# Nanobody substitutions against a Morganellaceae helix-turn-helix transcriptional regulator

Target sequence (possibly one domain of the protein): MMNPSIANNSLSTSLFKTIEQVNYNDTRYILIDMKKITQLIGMTDKWVYSLIQKQAFPKPIKMGRSSRWRLSDIEQWIDGQASAD

Starting nanobody (VHH): EVQLQASGGGFVQPGGSLRLSCAASGYTLSENLMGWFRQAPGKEREFVSAILPEFIDKTYYADSVKGRFTISRDNSKNTVYLQMNSLRAEDTATYYCAPAQIGGGRISPRDSDYWGQGTQVTVSS

The predicted pose of the binder on its target:
């Protein structure tokens, strides 16, 4: 979460760098689609949909006809797979 | 069709280091999940390390190699590396790079056609 209390501009350059870093690297705010998921995990979209039907995959965020996932949820799912090995 | 070639193996003393390279044709390494796997004689292939596509800076390691091995990628050369430090006799194996998959509680290779001949690492006194 960004801190809105930056009324004092004495560190504005550092704060801008921090804001950009959070925006680029905070996976809680990055949404990805099925194509990115298949690239990340090396499985087909058909395989992923079968897990979704079994409730064994992070739930999508519906955006009209499109489905998106928080990257942080996908990373957590991946970590769980790698840890069980 | 994807073709991967692992190289950089050799003979090394315990405690030594080696760097393996994985070059690809027909496959953009930076956009895909890539893994290193190894097989000792008479044993099953086992997972060593994996690196996620470049839009995520994340890597995974088998417990037996954590802290000693580092996977990395040079996208300008379409190459993945495995830096192996503090090598032990039990690291002796043929090392393979392959596209990987994550599921079923493990990280495993996607397609046997990608295995190539691998590169031999031998750690002995």
């Amino acid at each position: 979460m960004m801190n809105p209390s930056i009324a004092n501009n004495s560190l504005s350059t550092s704060l801008f760098k921090t804001i950009e870093q959070v925006n680029y690297n905070d996976t809680r705010y990055i949404l990805i689609d099925m194509k990115k998921i298949t690239q990340l995990i090396g499985m087909t979209d058909k395989w992923v949909y079968s897990l979704i039907q079994k409730q064994a995959f992070p739930k999508p965020i519906k955006m009209g006809r499109s489905s998106r996932w928080r990257l942080s949820d996908i990373e957590q799912w991946i970590d769980g797979q790698a840890s069980a090995d | 069709e994807v073709q991967l070639q692992a190289s950089g193996g050799g003979f090394v003393q315990p405690g030594g280091s080696l760097r393996l390279s994985c070059a690809a044709s027909g496959y953009t390494l930076s956009e895909n999940l890539m893994g290193w796997f190894r097989q000792a004689p008479g044993k099953e292939r086992e997972f060593v390390s994996a690196i996620l596509p470049e839009f995520i800076d994340k890597t995974y390691y088998a417990d037996s190699v954590k802290g000693r091995f580092t996977i990395s990628r040079d996208n300008s050369k379409n190459t993945v590396y495995l830096q192996m430090n503090s090598l032990r006799a039990e690291d002796t194996a043929t090392y393979y790079c392959a596209p990987a998959q994550i599921g079923g509680g493990r990280i495993s290779p996607r397609d046997s056609d990608y295995w190539g001949q691998g590169t031999q690492v031998t750690v002995s006194s």

The site centered on the target's helical residues L40, I41, L71 and I78, with E75, D79 and Q81 supplying polar groups. The nanobody's CDR2 lay against L40, L71 and E75, while CDR3 reached I41 to M43 and I78 to A82. Numbering is sequential along each chain, without an antibody scheme.

All structures and binding effects here were computed rather than measured, and may be mistaken. Each variant was built on the current lead, initially the starting nanobody, and compared with it.

## L52G+I56L+I102V+R110A

This variant ranked far lower, and no reliable complex was modelled. In the lead, CDR3's I102 packed against target I41, I78 and Q81, and R110 against target G42. Shortening both may have removed support, though the CDR2 substitutions could also have contributed.

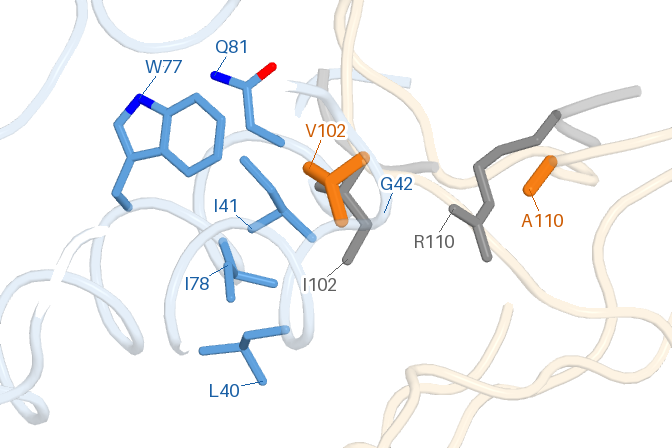
I102V and R110A near target I41, G42 and I78, with old side chains gray, new ones orange and target residues blue. Throughout, dashed lines are the polar contacts of just the one model drawn; the text follows the consensus of the predictions, so the two can differ.

## I56L+I102L

Predicted binding was sharply reduced, with no dependable pose. The binder's I56 had rested on target L40, L71 and E75, and I102 on I41 and I78. Leucine keeps isoleucine's size but moves its branch, so shape may have mattered at either position.

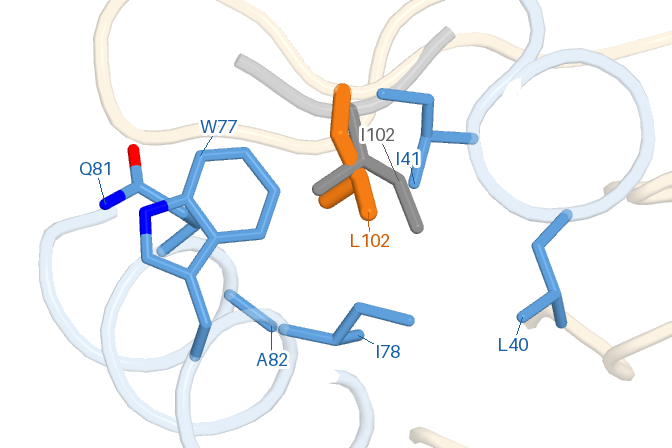
I102L beside target I41, I78 and Q81.

## L33M+I102F

The predicted effect was strongly negative, and the binder's placement became uncertain. CDR1's L33 and CDR3's I102 had both contacted target I41. A flexible methionine and a bulky ring may have disturbed that shared packing.

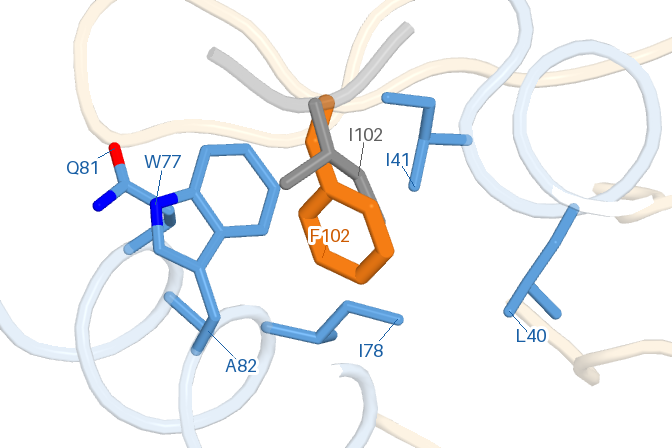
I102F near target I41, W77 and I78.

## N32W+L52V+F55L+G105N

This combination ranked lower. The binder's W32 added packing on target Q39, and N105 on target A84. However, binder position 55 traded target L40 for L71, and I102 stopped packing on target I41, losses that perhaps outweighed the peripheral gains.

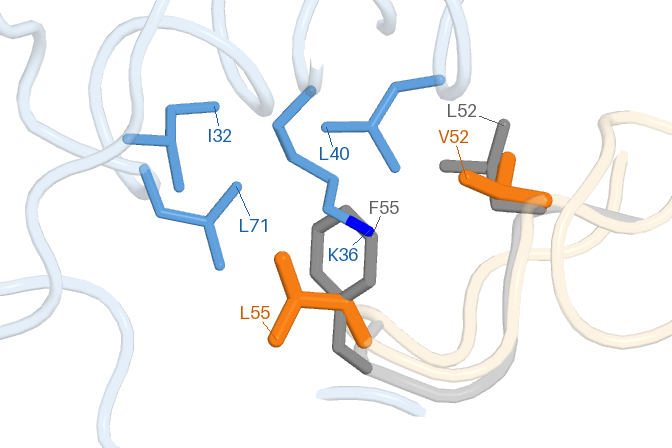
F55L and L52V near target K36, L40 and L71, with the old binder laid onto the new pose.

## P53V+K58R+R106S+I107F

These substitutions were predicted to be highly deleterious and gave no credible pose. In the lead, P53 packed on target L40, K58 formed a salt bridge with target D79, and I107 covered target A82. Arginine preserves the charge, but no individual cause could be separated.

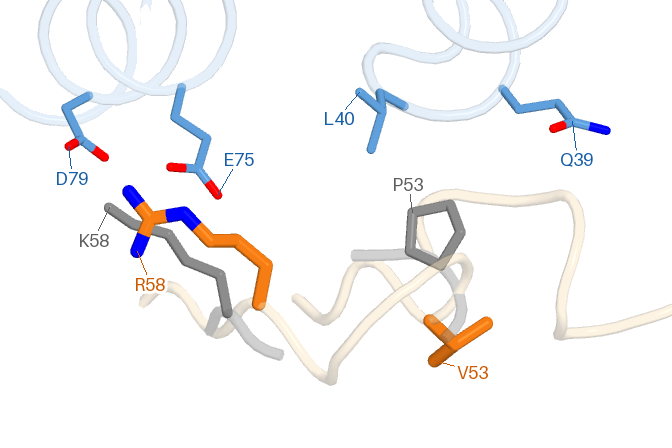
K58R and P53V near target L40, E75 and D79, with the variant laid onto the earlier pose.

## L33P+F55I+I56L+G104E

Predicted binding was improved, and this variant became the current lead. Binder position 33 shifted from target I41 to L40, and position 55 left target K36 and L40 for L71. The binder's L56 kept isoleucine's partners, and E104 kept the backbone hydrogen bond to target Q81.

Elsewhere in CDR2, L52 gained packing on target I78, and K58 added a salt bridge to target E75. A better seated CDR2 is a plausible explanation, although no substitution can take the credit alone.

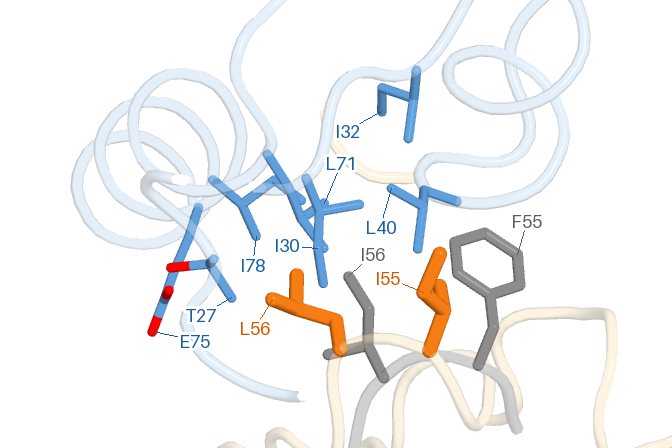
I56L and F55I near target L40, L71, E75 and I78.

## N32Q+P33V+G103T+R110W

This variant was expected to reduce affinity greatly, and its pose was unresolved. The binder's G103 had only skimmed target M43, W47, W77 and Q81, while R110 lay on target G42. Threonine may have strained the loop or tryptophan fitted poorly, but CDR1 changed too.

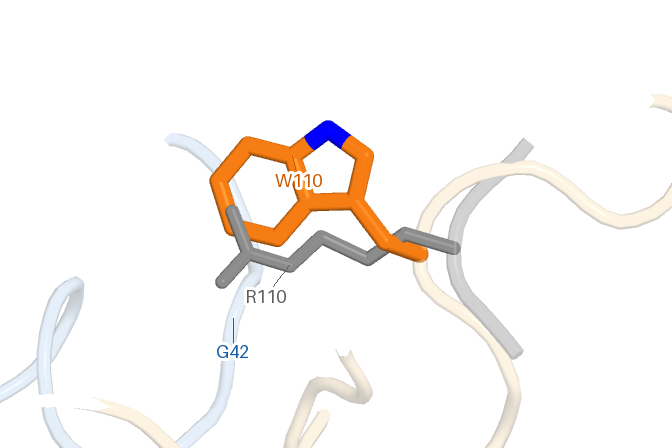
R110W near target G42, with the variant laid onto the earlier pose.

## L56I+Q101N

The pair ranked lower. The binder's I56 kept leucine's contacts, but the shorter N101 held only target M43 and let go of G42. Binder R110 also lost that glycine. Although P33 gained target I41, the results suggested that glutamine's reach helped CDR3 cover the G42 loop.

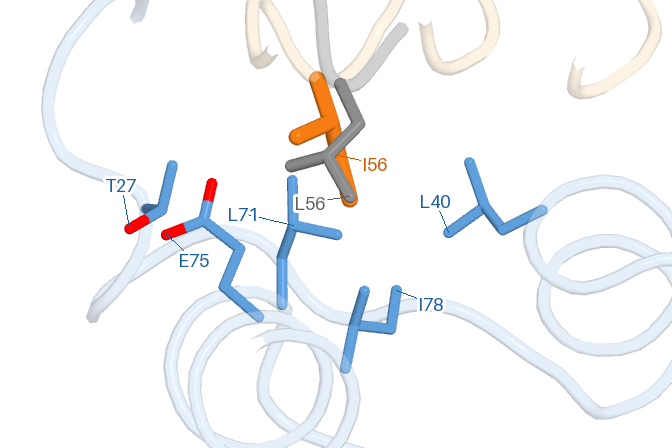
L56I beside target L40, L71 and E75.

## D57P+A100P

The predicted effect was positive, and both prolines were carried into the new lead. Binder position 57 made no consistent target contact before or after, and position 100 still only brushed target I41 and G42. Meanwhile, binder N32 gained a hydrogen bond to target Q39, and P33 lost its packing on target L40. Proline restricts the backbone, so any benefit may have come indirectly, through loop shape.

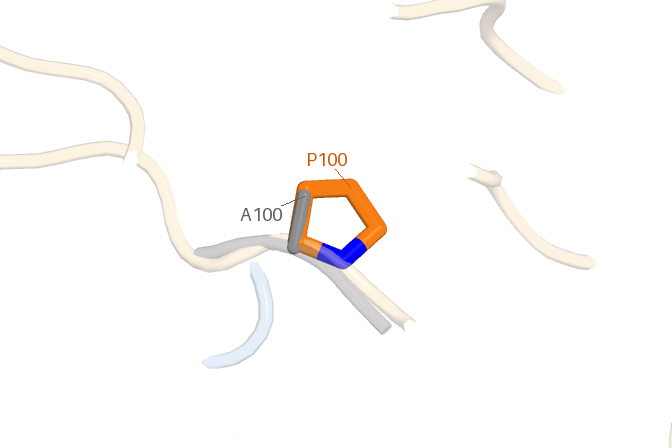
A100P, with no target residue close enough to be drawn.

## P100Y+G103Q

Predicted binding was reduced. The binder's Y100 packed on target L40 and I41 and hydrogen-bonded to the L40 backbone, while Q103 reached target M43 and hydrogen-bonded to W47. But binder E31 and N32 lost their hydrogen bonds to target Q39, and I55 moved from target L71 to K36 and L40. The added bulk apparently bought local contacts at the expense of others.

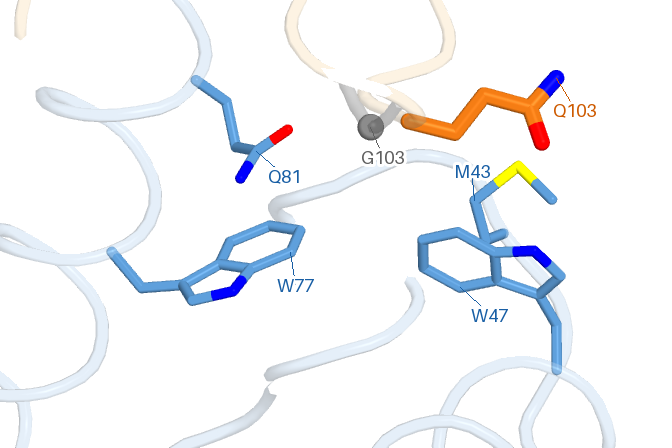
G103Q near target M43, W47 and Q81.

## L52I+Q101Y+I102W+R106D

This variant ranked far lower, without a trustworthy complex. The binder's Q101 and I102 had spanned target I41 to M43, where adjacent aromatics may have been too large. The other substitutions altered L52, which lay on target I78, and R106, whose backbone bonded to target Q81.

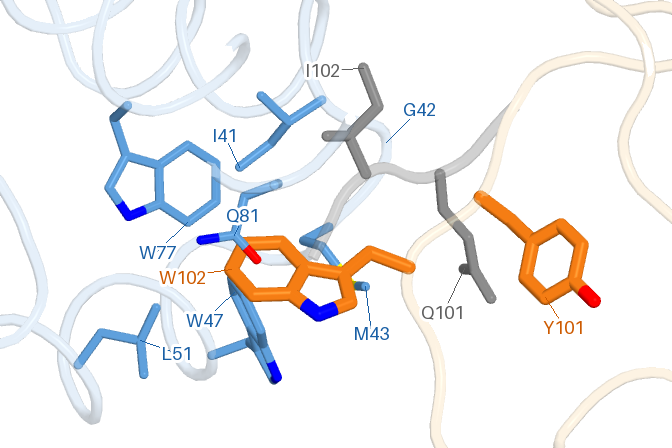
I102W and Q101Y near target I41, M43 and W77, with the variant laid onto the earlier pose.

## P33R+L56K+I102V+G105T

The set was predicted to be severely deleterious, and no pose was convincing. Lysine put a charge where binder L56 had packed on target L71 and E75. Even with that glutamate nearby, this could have been costly, as could trimming I102 or adding a branched side chain to the Q81-binding stretch of CDR3.

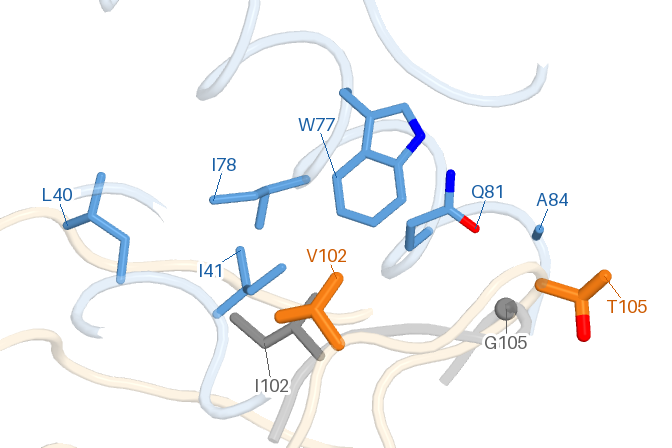
I102V and G105T near target I41, I78 and Q81.

## I55L+Q101N+I102N+G105S

Predicted binding was greatly reduced, leaving the binding mode undefined. Asparagine at binder position 102 replaced the hydrocarbon that had met target I41 and I78, a likely mismatch. The variant also shortened Q101 and changed I55, which had contacted target L71.

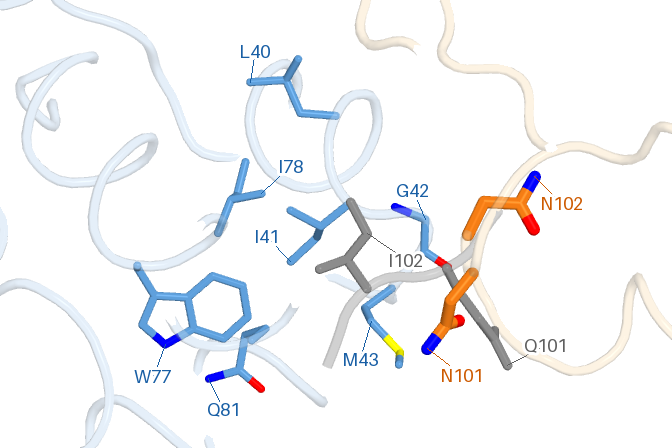
I102N and Q101N near target I41, G42, M43 and I78, with the variant laid onto the earlier pose.

## N32D+I102L

This pair was expected to reduce affinity. The binder's D32 kept the hydrogen bond to target Q39 and added packing there. L102 retained its backbone bond and packing with target I41 but lost I78 and Q81, suggesting that isoleucine's branching was better suited to bridging those helices.

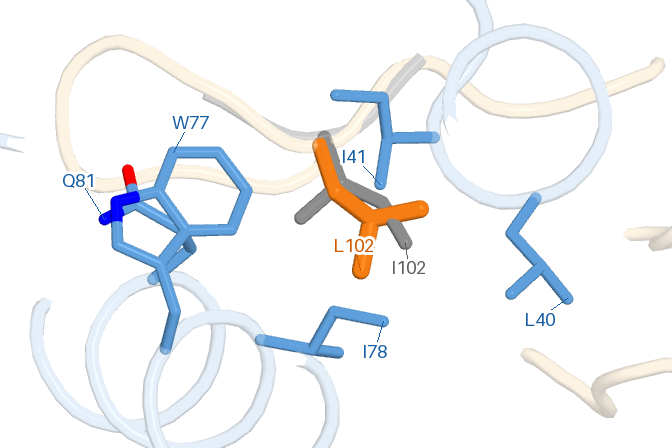
I102L beside target I41, I78 and Q81.

## P33E+I102H

The variant ranked far lower and could not be placed with confidence. Binder P33 had only grazed target Q39 and L40, so its direct contacts explained little. Histidine's polar ring probably suited target I41 and I78 poorly, though losing the proline may also have mattered.

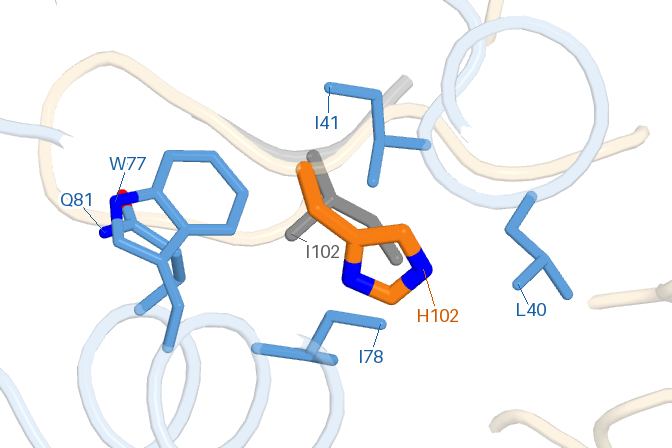
I102H near target I41, W77 and I78.

## P33A+L56G+Q101Y+E104D

Here the predicted effect was strongly negative, with no reliable pose. Glycine removed the binder side chain that had covered target L71 and E75, and tyrosine enlarged the one facing target G42 and M43. Either might have been disruptive, even with I102 intact.

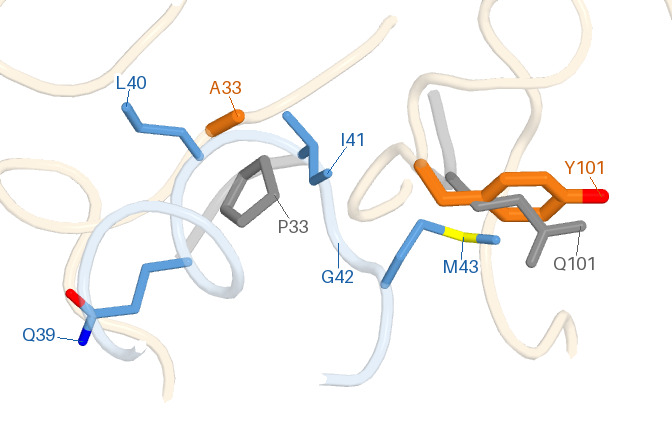
Q101Y and P33A near target L40, G42 and M43.

## I55F+P100A

These reversions were predicted to be about neutral, so the current lead stayed. The binder's F55 returned from target L71 to K36 and L40, and A100 remained in marginal contact. Binder P33 and L56 regained target L40, while N32 lost its bond to target Q39. The two arrangements seemed comparable, so neither I55 nor P100 looked indispensable.

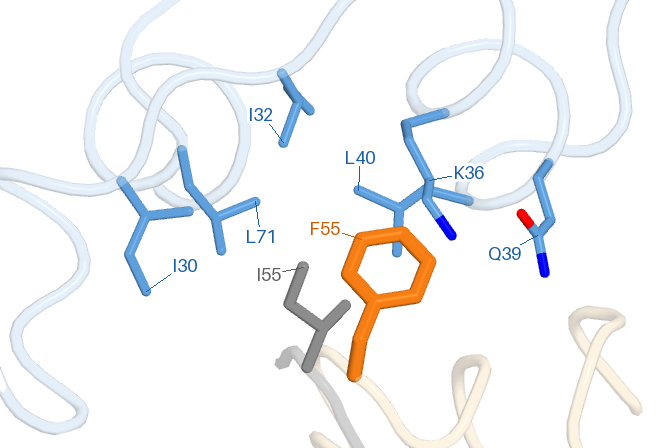
I55F near target K36, L40 and L71.

## E31T+L56F+P100Y+R110K

This variant ranked lower. The binder's F56 kept target L71 and E75, and Y100 again engaged target L40 and I41. However, CDR1 lost its hydrogen bonds to target Q39, L52 left target I78, I55 left target L71, and K110 scarcely reached target G42. Both Y100 variants showed the Q39 and L71 losses, hinting that tyrosine displaced the other loops.

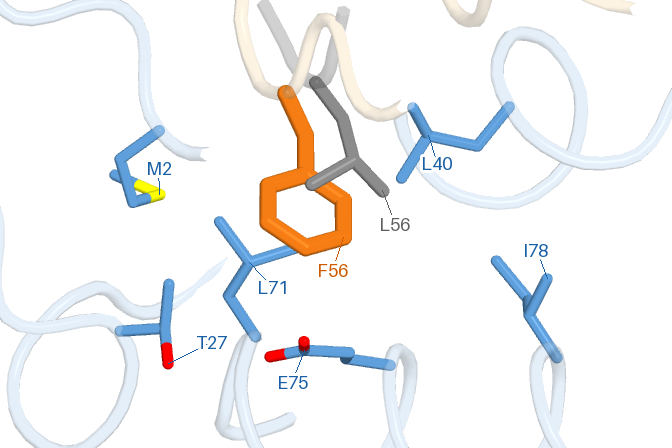
L56F near target L71, E75 and I78.

## P33L+P100A+E104G+R110K

Predicted binding was reduced. The binder's L33 regained target I41, G104 kept the backbone bond to target Q81, and K110 packed on target G42. Yet CDR1 lost its hydrogen bonds to target Q39, and I102 lost target I78. Those losses may explain the decline, though no single substitution could be blamed.

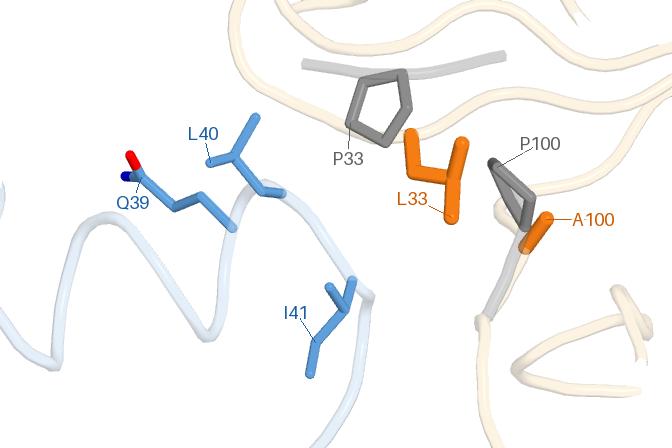
P33L and P100A near target Q39, L40 and I41.

## The final design

The best design carried L33P+F55I+I56L+D57P+A100P+G104E. It ranked far higher than the starting nanobody, and its interface was predicted with confidence.

Final sequence: EVQLQASGGGFVQPGGSLRLSCAASGYTLSENPMGWFRQAPGKEREFVSAILPEILPKTYYADSVKGRFTISRDNSKNTVYLQMNSLRAEDTATYYCAPPQIGEGRISPRDSDYWGQGTQVTVSS

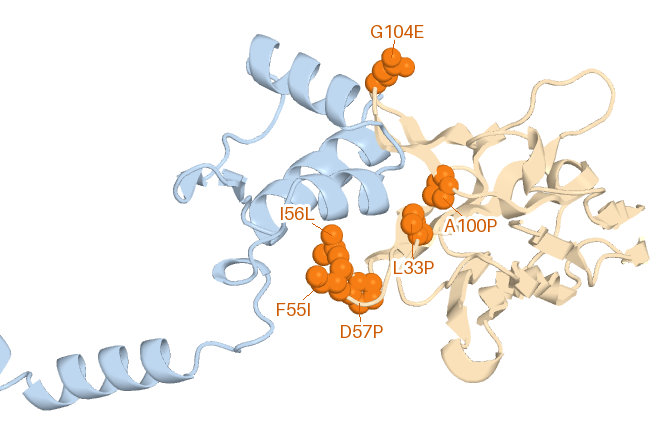
The whole final complex, with the target pale blue, the binder pale orange and side chains differing from the start as orange spheres.

## What this target wants from a binder

The predictions favored isoleucine at binder position 102, bridging target I41 and I78 and bonding to the I41 backbone. Every variant that replaced it ranked lower, though each carried other substitutions. Beside it, they favored Q101 and R110 over the target's G42 loop. Positions 104 to 106 held target Q81 through their backbone, so loop geometry probably mattered more there than side-chain chemistry.

In CDR2, the favored designs had hydrophobic side chains at 52, 53, 55 and 56 against target L40, L71 and I78, with either isoleucine or phenylalanine tolerated at 55. Binder K58 supplied a positive charge for target E75 and D79, Y60 combined packing with a hydrogen bond to D79, and I107 covered target A82. In CDR1, E31 and N32 bonded to target Q39. Prolines at 33, 57 and 100 arrived in improved variants, but their individual contributions remained unresolved.

With the caveat that substitutions always came in groups, the predictions argued against polar, aromatic or differently shaped residues at 102, glycine or lysine at 56, and added bulk at 100, 101 or 103. New contacts were often not enough when existing ones were lost elsewhere.